The target is a DUF4926 domain-containing protein from Planctomycetota.

Target sequence: MTPERIEQLKREYTGRRVLVDESRPELARLAGTPGRVVTVNFNGNALVQFEGRDASWHEIDPAYLKLEPSP

Starting antibody Fv, with heavy (HC) and light (LC) chains each numbered sequentially: VH: EVQLQQSGAELVKPGASVKISCKASGYPFTRSRDNWVKQSRGKSLEWIGYIDLRRNVINYNQRFKGKATLTVDKSSSTAYIQLNSLTSEDSAVYYCARNGEGFRSAMAYWGQGTSVTVSS VL: DIVMTQTTSSLSASLGDRVTISCRASQDVDVNLNWYQQKPDGTVKLLLYYVPNLQSGVPSRFSGSGSGTDYSLTISNLEPEDIATYYCQQFNGAPPTFGGGTKLEIK

Computed backbone of the complex, before any changes:
């Protein structure tokens, strides 16, 4: 993934509220719980803090995230 | 309790190869990234690379391509690093380290380190 | 590579003190920054991830702050077990890189 692509993902996702795309079984335990994207890292993965969790952060490929509409 | 147990110290001659193991216990192995980190005597830590077990993807620091080969045996929950064509500059402590639950990028669990000494 | 600089390589403090260890990145690392502790016996553990987040089992006297290129680790109420070397690490760009370390001694 190029640095330009990573910067694009940072602009698109940082600060946004998201839900996990339920199509991936390994993410099923996070389904239905909203999260907020904190940042995008060197692999192009989003760091997401989910509501109702131990305030732990999860690194998720943006392809498996659904952006919620802006308020 | 999560434990990463590394194989013992190695004393090897220049030009040889060495293979270090890192066995995980007390933790499901199926969603981990297995990282390797080098620390030369009295110096900082240097990331070598990882295997992402979920995706079967290997990501190397370019400085270690051709020097290091990372592999995994899922059935024994053991990660390996092989170092080739050893020189004195490869003398260091090598750590394995795993990311935490929930796909975090931080290396939450560390092995005890394996000392490799390359001497003529 | 993104260079991480810990200007202070060694510092000495008294039990009960508050110390701050600085870490500066050669470019913006967008809070993709972790802190690790290495004890004198070589044991390494994660202290803080993504700036202020405490790893499980880490005392609350450890705290992290910063953004952009400037980050810091603060240890309050120093205890004897805090004798260690502290490393920052960025995960913003490949490869992830570590600072040179700050060795903490308690006098």
């Amino acid at each position: 993934m190029t640095p330009e692509r990573i910067e694009q993902l940072k602009r698109e996702y940082t600060g946004r509220r998201v839900l996990v795309d339920e199509s991936r079984p390994e993410l099923a335990r996070l389904a239905g719980t909203p999260g907020r994207v904190v940042t995008v890292n060197f692999n192009g993965n989003a760091l997401v803090q989910f509501e109702g969790r131990d305030a732990s952060w999860h690194e998720i490929d943006p392809a498996y995230l659904k952006l919620e509409p802006s308020p | 309790e999560v434990q990463l147990q590394q194989s013992g110290a190695e004393l090897v001659k220049p030009g040889a190869s060495v293979k270090i193991s890192c066995k995980a216990s007390g933790y499901p192995f199926t969603r981990s990234r297995d990282n390797w980190v080098k620390q030369s005597r009295g110096k900082s830590l240097e990331w070598i690379g990882y295997i992402d077990l979920r995706r079967n993807v290997i990501n190397y620091n370019q400085r270690f391509k051709g020097k290091a080969t990372l592999t995994v045996d899922k059935s024994s929950s053991t990660a390996y690093i092989q170092l080739n064509s050893l020189t004195s500059e490869d003398s260091a402590v090598y750590y394995c380290a795993r990311n935490g639950e929930g796909f975090r990028s931080a290396m939450a669990y560390w092995g005890q380190g394996t000392s490799v000494t390359v001497s003529s | 590579d993104i260079v991480m600089t810990q200007t202070t390589s060694s510092l000495s403090a008294s039990l009960g003190d508050r110390v701050t260890i600085s870490c500066r990145a050669s470019q913006d690392v967008d809070v993709n920054l972790n802190w690790y502790q290495q004890k004198p016996d070589g044991t390494v553990k994660l202290l803080l991830y993504y700036v202020p987040n405490l790893q499980s089992g880490v005392p609350s006297r450890f705290s992290g702050s910063g953004s952009g290129t400037d980050y810091s680790l603060t240890i309050s109420n120093l205890e004897p077990e805090d004798i260690a070397t502290y490393y920052c690490q960025q995960f913003n760009g490949a490869p992830p890189t570590f600072g040179g370390g700050t060795k903490l001694e308690i006098k």

Every structure and every effect on binding described here is computed rather than measured.

What's the verdict on glutamine in place of HC Arg54, a CDR-H2 residue whose contacts are unknown because the starting design has no reliable pose?

Neutral: predicted binding is about unchanged. The variant has no reliable pose either, and the starting design remains the running best.

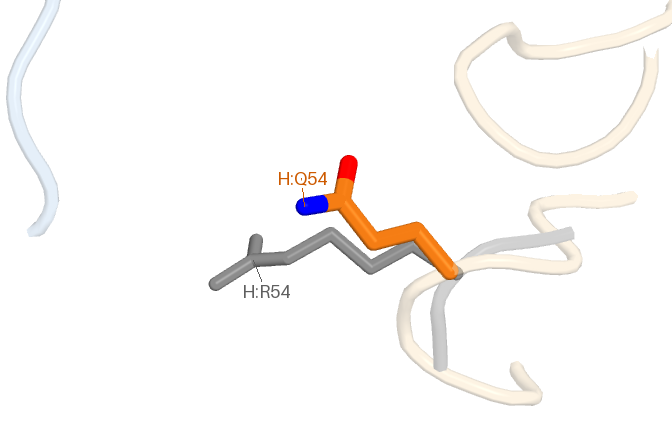
Glutamine in place of HC Arg54, with the old binder overlaid on the new pose and no target residue close enough to draw (throughout, old side chains are gray, new ones orange and target residues blue). Dashes in these pictures mark polar contacts in a single prediction; the text goes by what most predictions agree on, which may be fewer bonds.

Is asparagine in place of LC Tyr49, a framework residue also without known contacts, harmful or helpful to the complex?

Helpful, by prediction, and this becomes the running best. The complex now has a defined pose, although Asn49 makes no consistent target contact, so the contacts don't explain the gain.

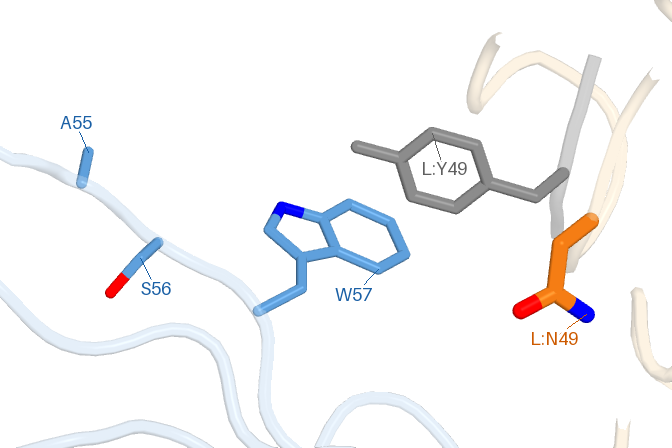
Asparagine in place of LC Tyr49, with target Ala55, Ser56 and Trp57.

Before I order tryptophan in place of LC Pro96, which rests against target Phe42 from CDR-L3, tell me: does it hurt binding?

Yes, predicted binding suffers badly, and no reliable pose remains. The large indole may not fit beside Phe42, or the loop may need proline's rigidity.

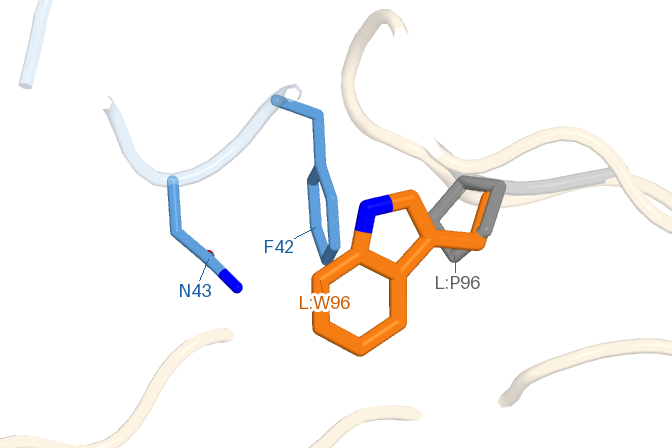
Tryptophan in place of LC Pro96, overlaid on the earlier pose with target Phe42 and Asn43.

Does the variant with proline in place of HC Arg104, a CDR-H3 residue that only grazes target Glu59, lose affinity?

No, it gains a great deal of predicted affinity and becomes the running best. Pro104 packs against Glu59, and HC Gly102 gains a backbone-to-backbone hydrogen bond with that same residue. HC Arg31 forms a salt bridge with target Glu26 but nears the like-charged target Arg24, while HC Tyr50 leaves target Phe42. Proline probably holds the loop in a shape that suits Glu59.

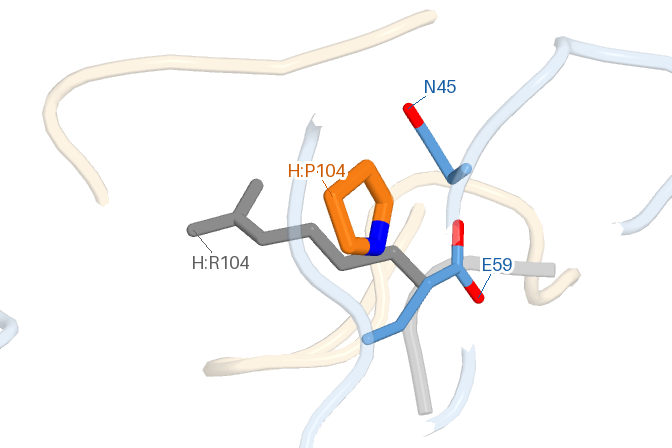
Proline in place of HC Arg104, with target Asn45 and Glu59.

How would you rate asparagine in place of HC Gly102, backbone-bonded to target Glu59, together with threonine in place of LC Asn53, which lies against target Trp57 from CDR-L2?

Very harmful to predicted binding, most likely. Neither new residue keeps a consistent contact, and LC Tyr50 loses its packing on Trp57. HC Arg33 and HC Tyr50 gain packing on target Asn43 and Phe42, respectively. Loosening around Trp57 and Glu59 may explain the drop, but neither replacement can be singled out.

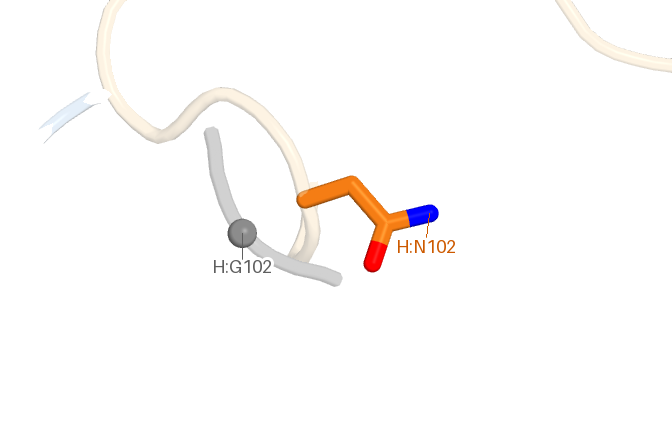
Asparagine in place of HC Gly102, with no target residue close enough to draw.

Could you say whether the binder attaches better with glycine in place of LC Asn92, a CDR-L3 residue that hydrogen-bonds to target Lys10 and, backbone to backbone, to target Phe42?

No, it is predicted to attach less well. Gly92 reaches Lys10 through its backbone, but the bond to Phe42 is gone, even as LC Ala94 settles against that ring. Glycine's flexibility may unsettle the backbone pairing.

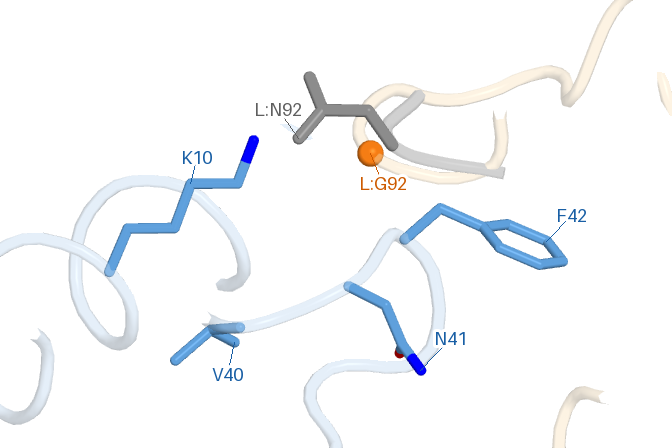
Glycine in place of LC Asn92, with target Lys10, Val40, Asn41 and Phe42.

What's the verdict on valine in place of HC Tyr50, which packs against and hydrogen-bonds to target Asn43 from CDR-H2?

Neutral: computed binding is about the same, and the running best stands. Val50 has no lasting target contact, but HC Arg33 now hydrogen-bonds to Asn43, and HC Arg55 to the Asn43 backbone and target Asn45. These neighbours appear to compensate.

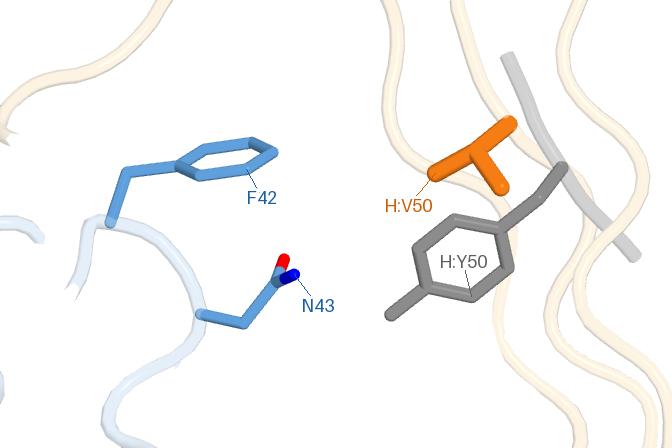
Valine in place of HC Tyr50, with target Phe42 and Asn43.

Is it harmful or helpful to combine leucine in place of HC Phe103, which lies against target Trp57, His58 and Glu59, with isoleucine in place of LC Pro96, which meets target Phe42?

Very harmful in the prediction, which no longer yields a trustworthy pose. Both replacements stay hydrophobic but give up a ring, so shape may matter. The blame can't be divided between them.

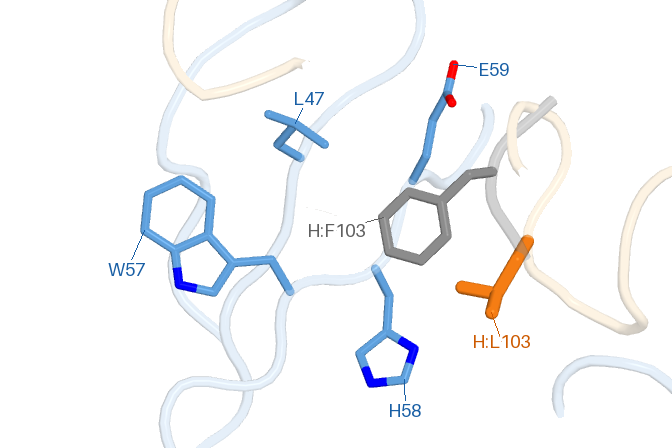
Leucine in place of HC Phe103, with target Leu47, Trp57, His58 and Glu59.

In CDR-L1, LC Asn32 hydrogen-bonds to target Thr39 and the Val40 backbone and packs against Thr39 and Asn41. Before I order aspartate in place of Asn32, plus leucine in place of LC Pro96 beside target Phe42, tell me: does the pair hurt binding?

Yes, predicted binding suffers severely, and the pose becomes uncertain. Two separate contacts change at once, so this trial alone can't say which matters.

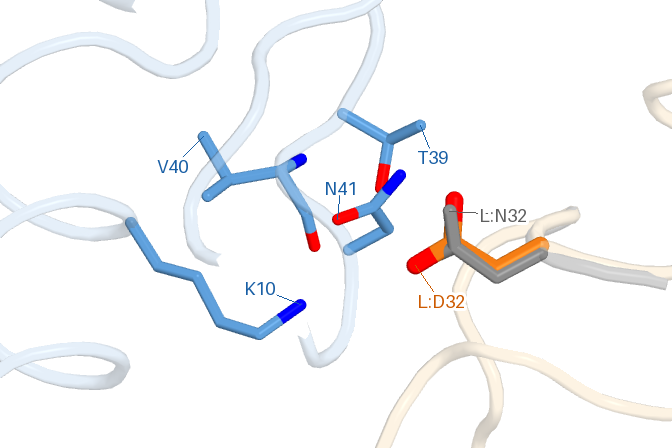
Aspartate in place of LC Asn32, overlaid on the earlier pose with target Lys10, Thr39, Val40 and Asn41.

Is affinity lost with tyrosine in place of HC Gly102, the backbone partner of target Glu59, and tyrosine in place of LC Ala94, which just brushes target Phe42?

Yes, predicted affinity is lost. Tyr94 packs against Phe42, but Tyr102 merely skims target Arg29 and Glu59, without the backbone bond, and HC Tyr50 stops packing on target Asn43. The losses may outweigh the new aromatic contact, though neither replacement is tested alone.

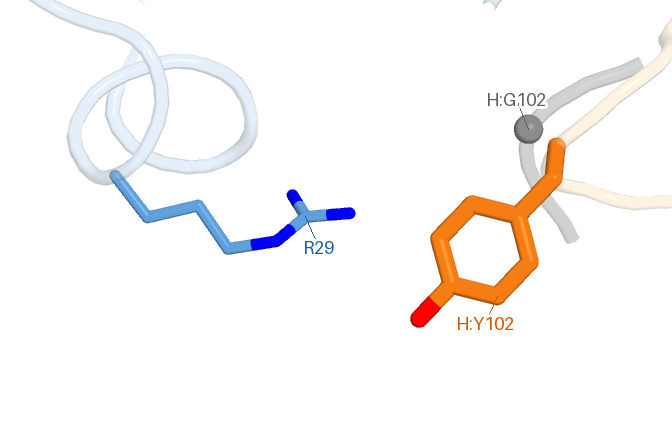
Tyrosine in place of HC Gly102, with target Arg29.

How would you rate aspartate in place of LC Asn32 on its own, given that asparagine's contacts with target Thr39, Val40 and Asn41?

Very harmful to modelled binding, most likely, with no dependable pose left. This replacement could therefore account for the earlier pair's drop by itself. Aspartate has nearly the same shape but cannot donate a side-chain hydrogen bond, and its charge is probably costly to bury against this strand.

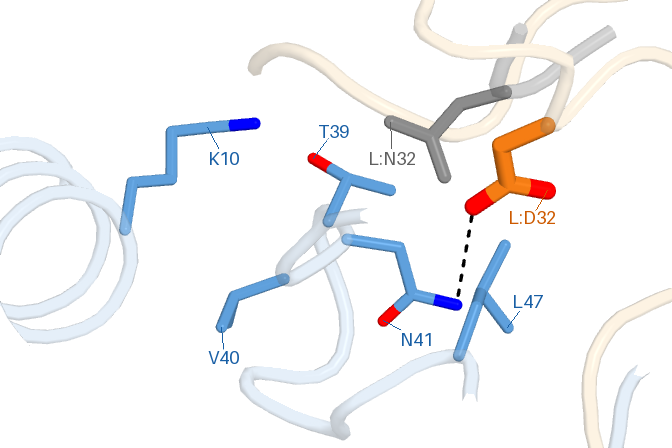
Aspartate in place of LC Asn32, with target Lys10, Thr39, Val40, Asn41 and Leu47.

Could you say whether the binder attaches better with glutamate in place of HC Phe103, the ring against target Trp57, His58 and Glu59?

No, it is predicted to attach far less well, and no pose is convincing. Losing the ring probably removes important packing, and the new negative charge may also repel Glu59.

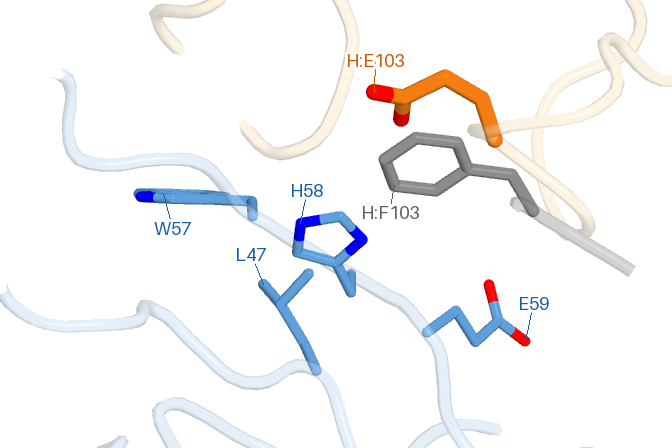
Glutamate in place of HC Phe103, with target Leu47, Trp57, His58 and Glu59.

What's the verdict on glutamine in place of HC Gly102, whose only contact is the backbone bond to target Glu59?

Favourable: predicted binding improves, making this the running best. Gln102 keeps that bond, adds one to the target Trp57 backbone and packs against target His58, while HC Phe103 gains packing on target Leu47. Glutamine's reach and flexibility may allow a fit that asparagine and tyrosine missed, though both of those came with a second replacement.

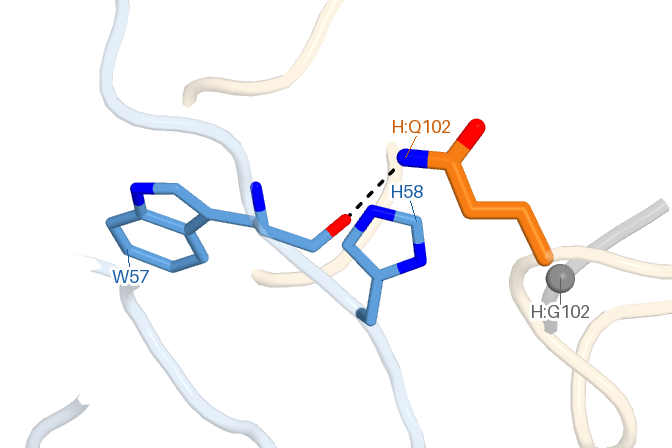
Glutamine in place of HC Gly102, with target Trp57 and His58.

With HC Gln102 present, is glycine in place of LC Asn92, still bonded to target Lys10 and Phe42, harmful or helpful?

Harmful to predicted binding, as before. Gly92 again has only a backbone bond to Lys10, so the gain in CDR-H3 apparently doesn't make the Phe42 pairing dispensable.

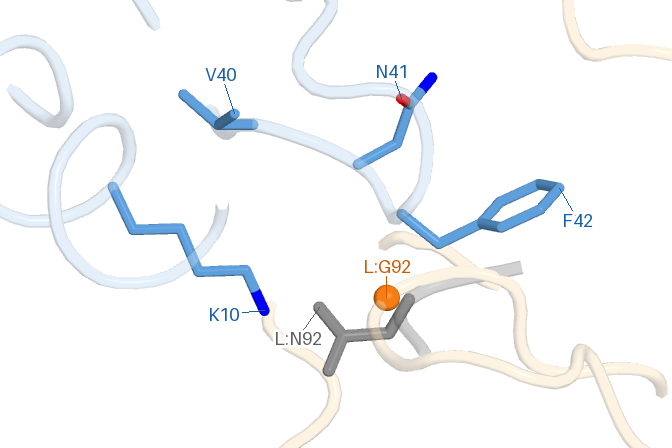
Glycine in place of LC Asn92 in the HC Gln102 design, with target Lys10, Val40, Asn41 and Phe42.

Before I order glutamine in place of LC Asn53, which touches target Trp57, along with glycine in place of LC Asn92, the partner of target Lys10 and Phe42, tell me: do they hurt binding?

Yes, computed binding suffers. Gln53 preserves the Trp57 packing and LC Ala94 gains packing on Phe42, but Gly92 only grazes Lys10, Phe42 and target Asn41. Since glycine is unfavourable alone, it is the likelier cause.

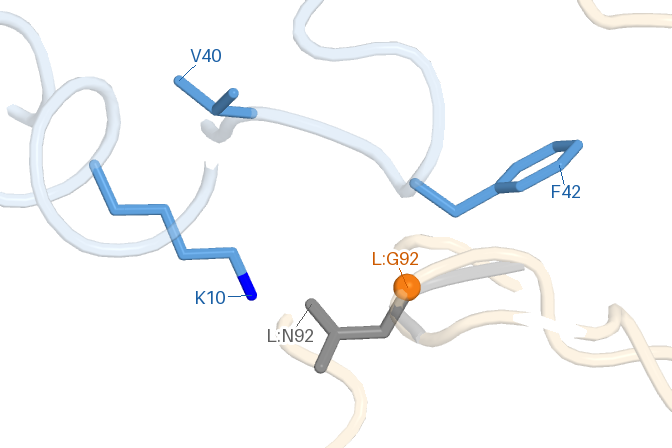
Glycine in place of LC Asn92, with target Lys10, Val40 and Phe42.

Does the variant with glutamine in place of LC Phe91, which packs against target Asn41 and Phe42 and pairs backbones with Phe42, lose affinity?

Yes, predicted affinity falls. Gln91 keeps both Phe42 contacts but not the Asn41 packing, and HC Gln102 loses its hold on target Trp57 and His58. New polar links, from HC Arg33 and Arg55 to target Glu59 and from HC Asn59 to target Asn43, don't make up the difference. The aromatic ring may help seat both chains.

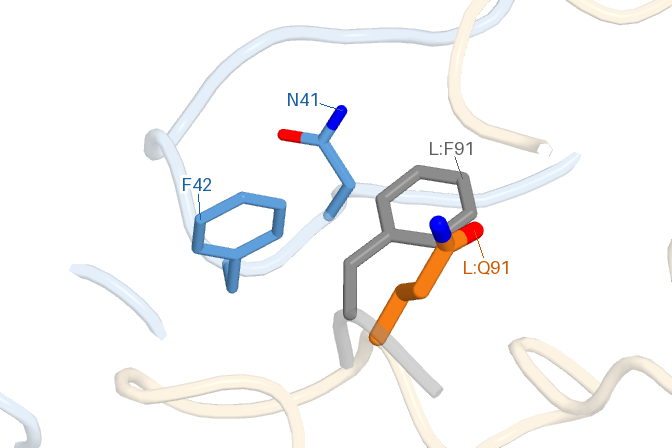
Glutamine in place of LC Phe91, with target Asn41 and Phe42.

How would you rate serine in place of HC Arg33, which skims target Asn43 and Asn45 from CDR-H1, together with leucine in place of LC Gly93, which lightly touches target Phe42 from CDR-L3?

Beneficial to predicted binding, most likely, and both enter the running best. Leu93 packs against Pro3 and Ile6 on a target helix, while Ser33 makes no consistent contact. HC Arg55 gains a hydrogen bond to Asn45, HC Arg31 no longer crowds target Arg24, and LC Asn53 leaves target Trp57. Covering the hydrophobic helix patch is a plausible benefit, but neither replacement can take sole credit.

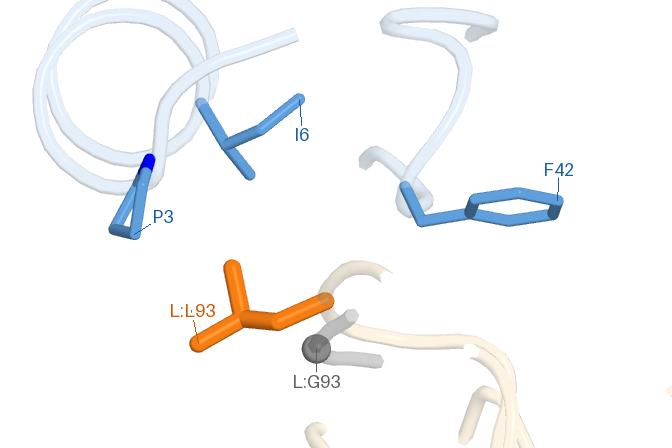
Leucine in place of LC Gly93, with target Pro3, Ile6 and Phe42.

Which design is best overall?

The one carrying HC Ser33, Gln102 and Pro104 with LC Asn49 and Leu93. It is predicted to bind far better than the start, with a confidently modelled interface.

Final sequence: VH: EVQLQQSGAELVKPGASVKISCKASGYPFTRSSDNWVKQSRGKSLEWIGYIDLRRNVINYNQRFKGKATLTVDKSSSTAYIQLNSLTSEDSAVYYCARNGEQFPSAMAYWGQGTSVTVSS VL: DIVMTQTTSSLSASLGDRVTISCRASQDVDVNLNWYQQKPDGTVKLLLNYVPNLQSGVPSRFSGSGSGTDYSLTISNLEPEDIATYYCQQFNLAPPTFGGGTKLEIK

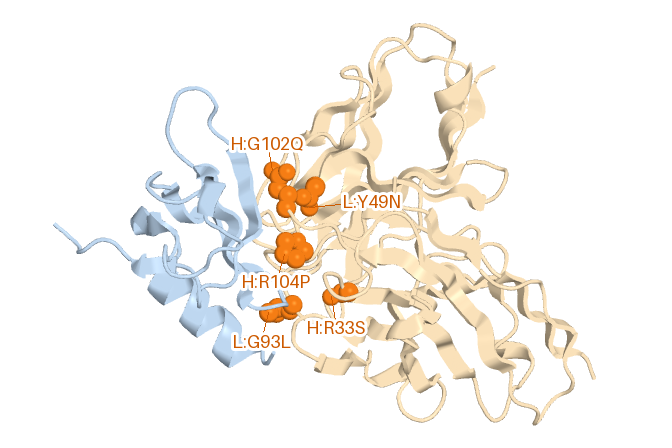
The whole final complex, with the target pale blue, the binder pale orange and side chains that differ from the start as orange spheres.

What does this target want from a binder?

Along target Trp57 to Glu59, the predictions favor a CDR-H3 with a long, neutral amide at HC 102, an aromatic ring at HC 103 that also reaches target Leu47, and proline at HC 104. HC Ser105 and LC Tyr50 add hydrogen bonds to target Asn41 and Glu59, though neither is varied here.

Along target Thr39 to Phe42, they favor a neutral amide at LC 32, an aromatic ring at LC 91, asparagine at LC 92 and a compact proline at LC 96. Salt bridges from LC Asp30 to target Lys10 and from HC Arg55 to target Asp61 complete the modelled interface. Away from direct contact, asparagine is preferred to tyrosine at LC 49. A hydrophobic leucine at LC 93, facing target Pro3 and Ile6, is favored together with serine at HC 33, while HC 50 tolerates valine.

The predictions argue against acidic side chains at LC 32 and HC 103, tryptophan at LC 96, glutamine at LC 91 and glycine at LC 92. Replacements that lose the backbone hydrogen bonds to target Phe42 or Glu59 consistently fare worse.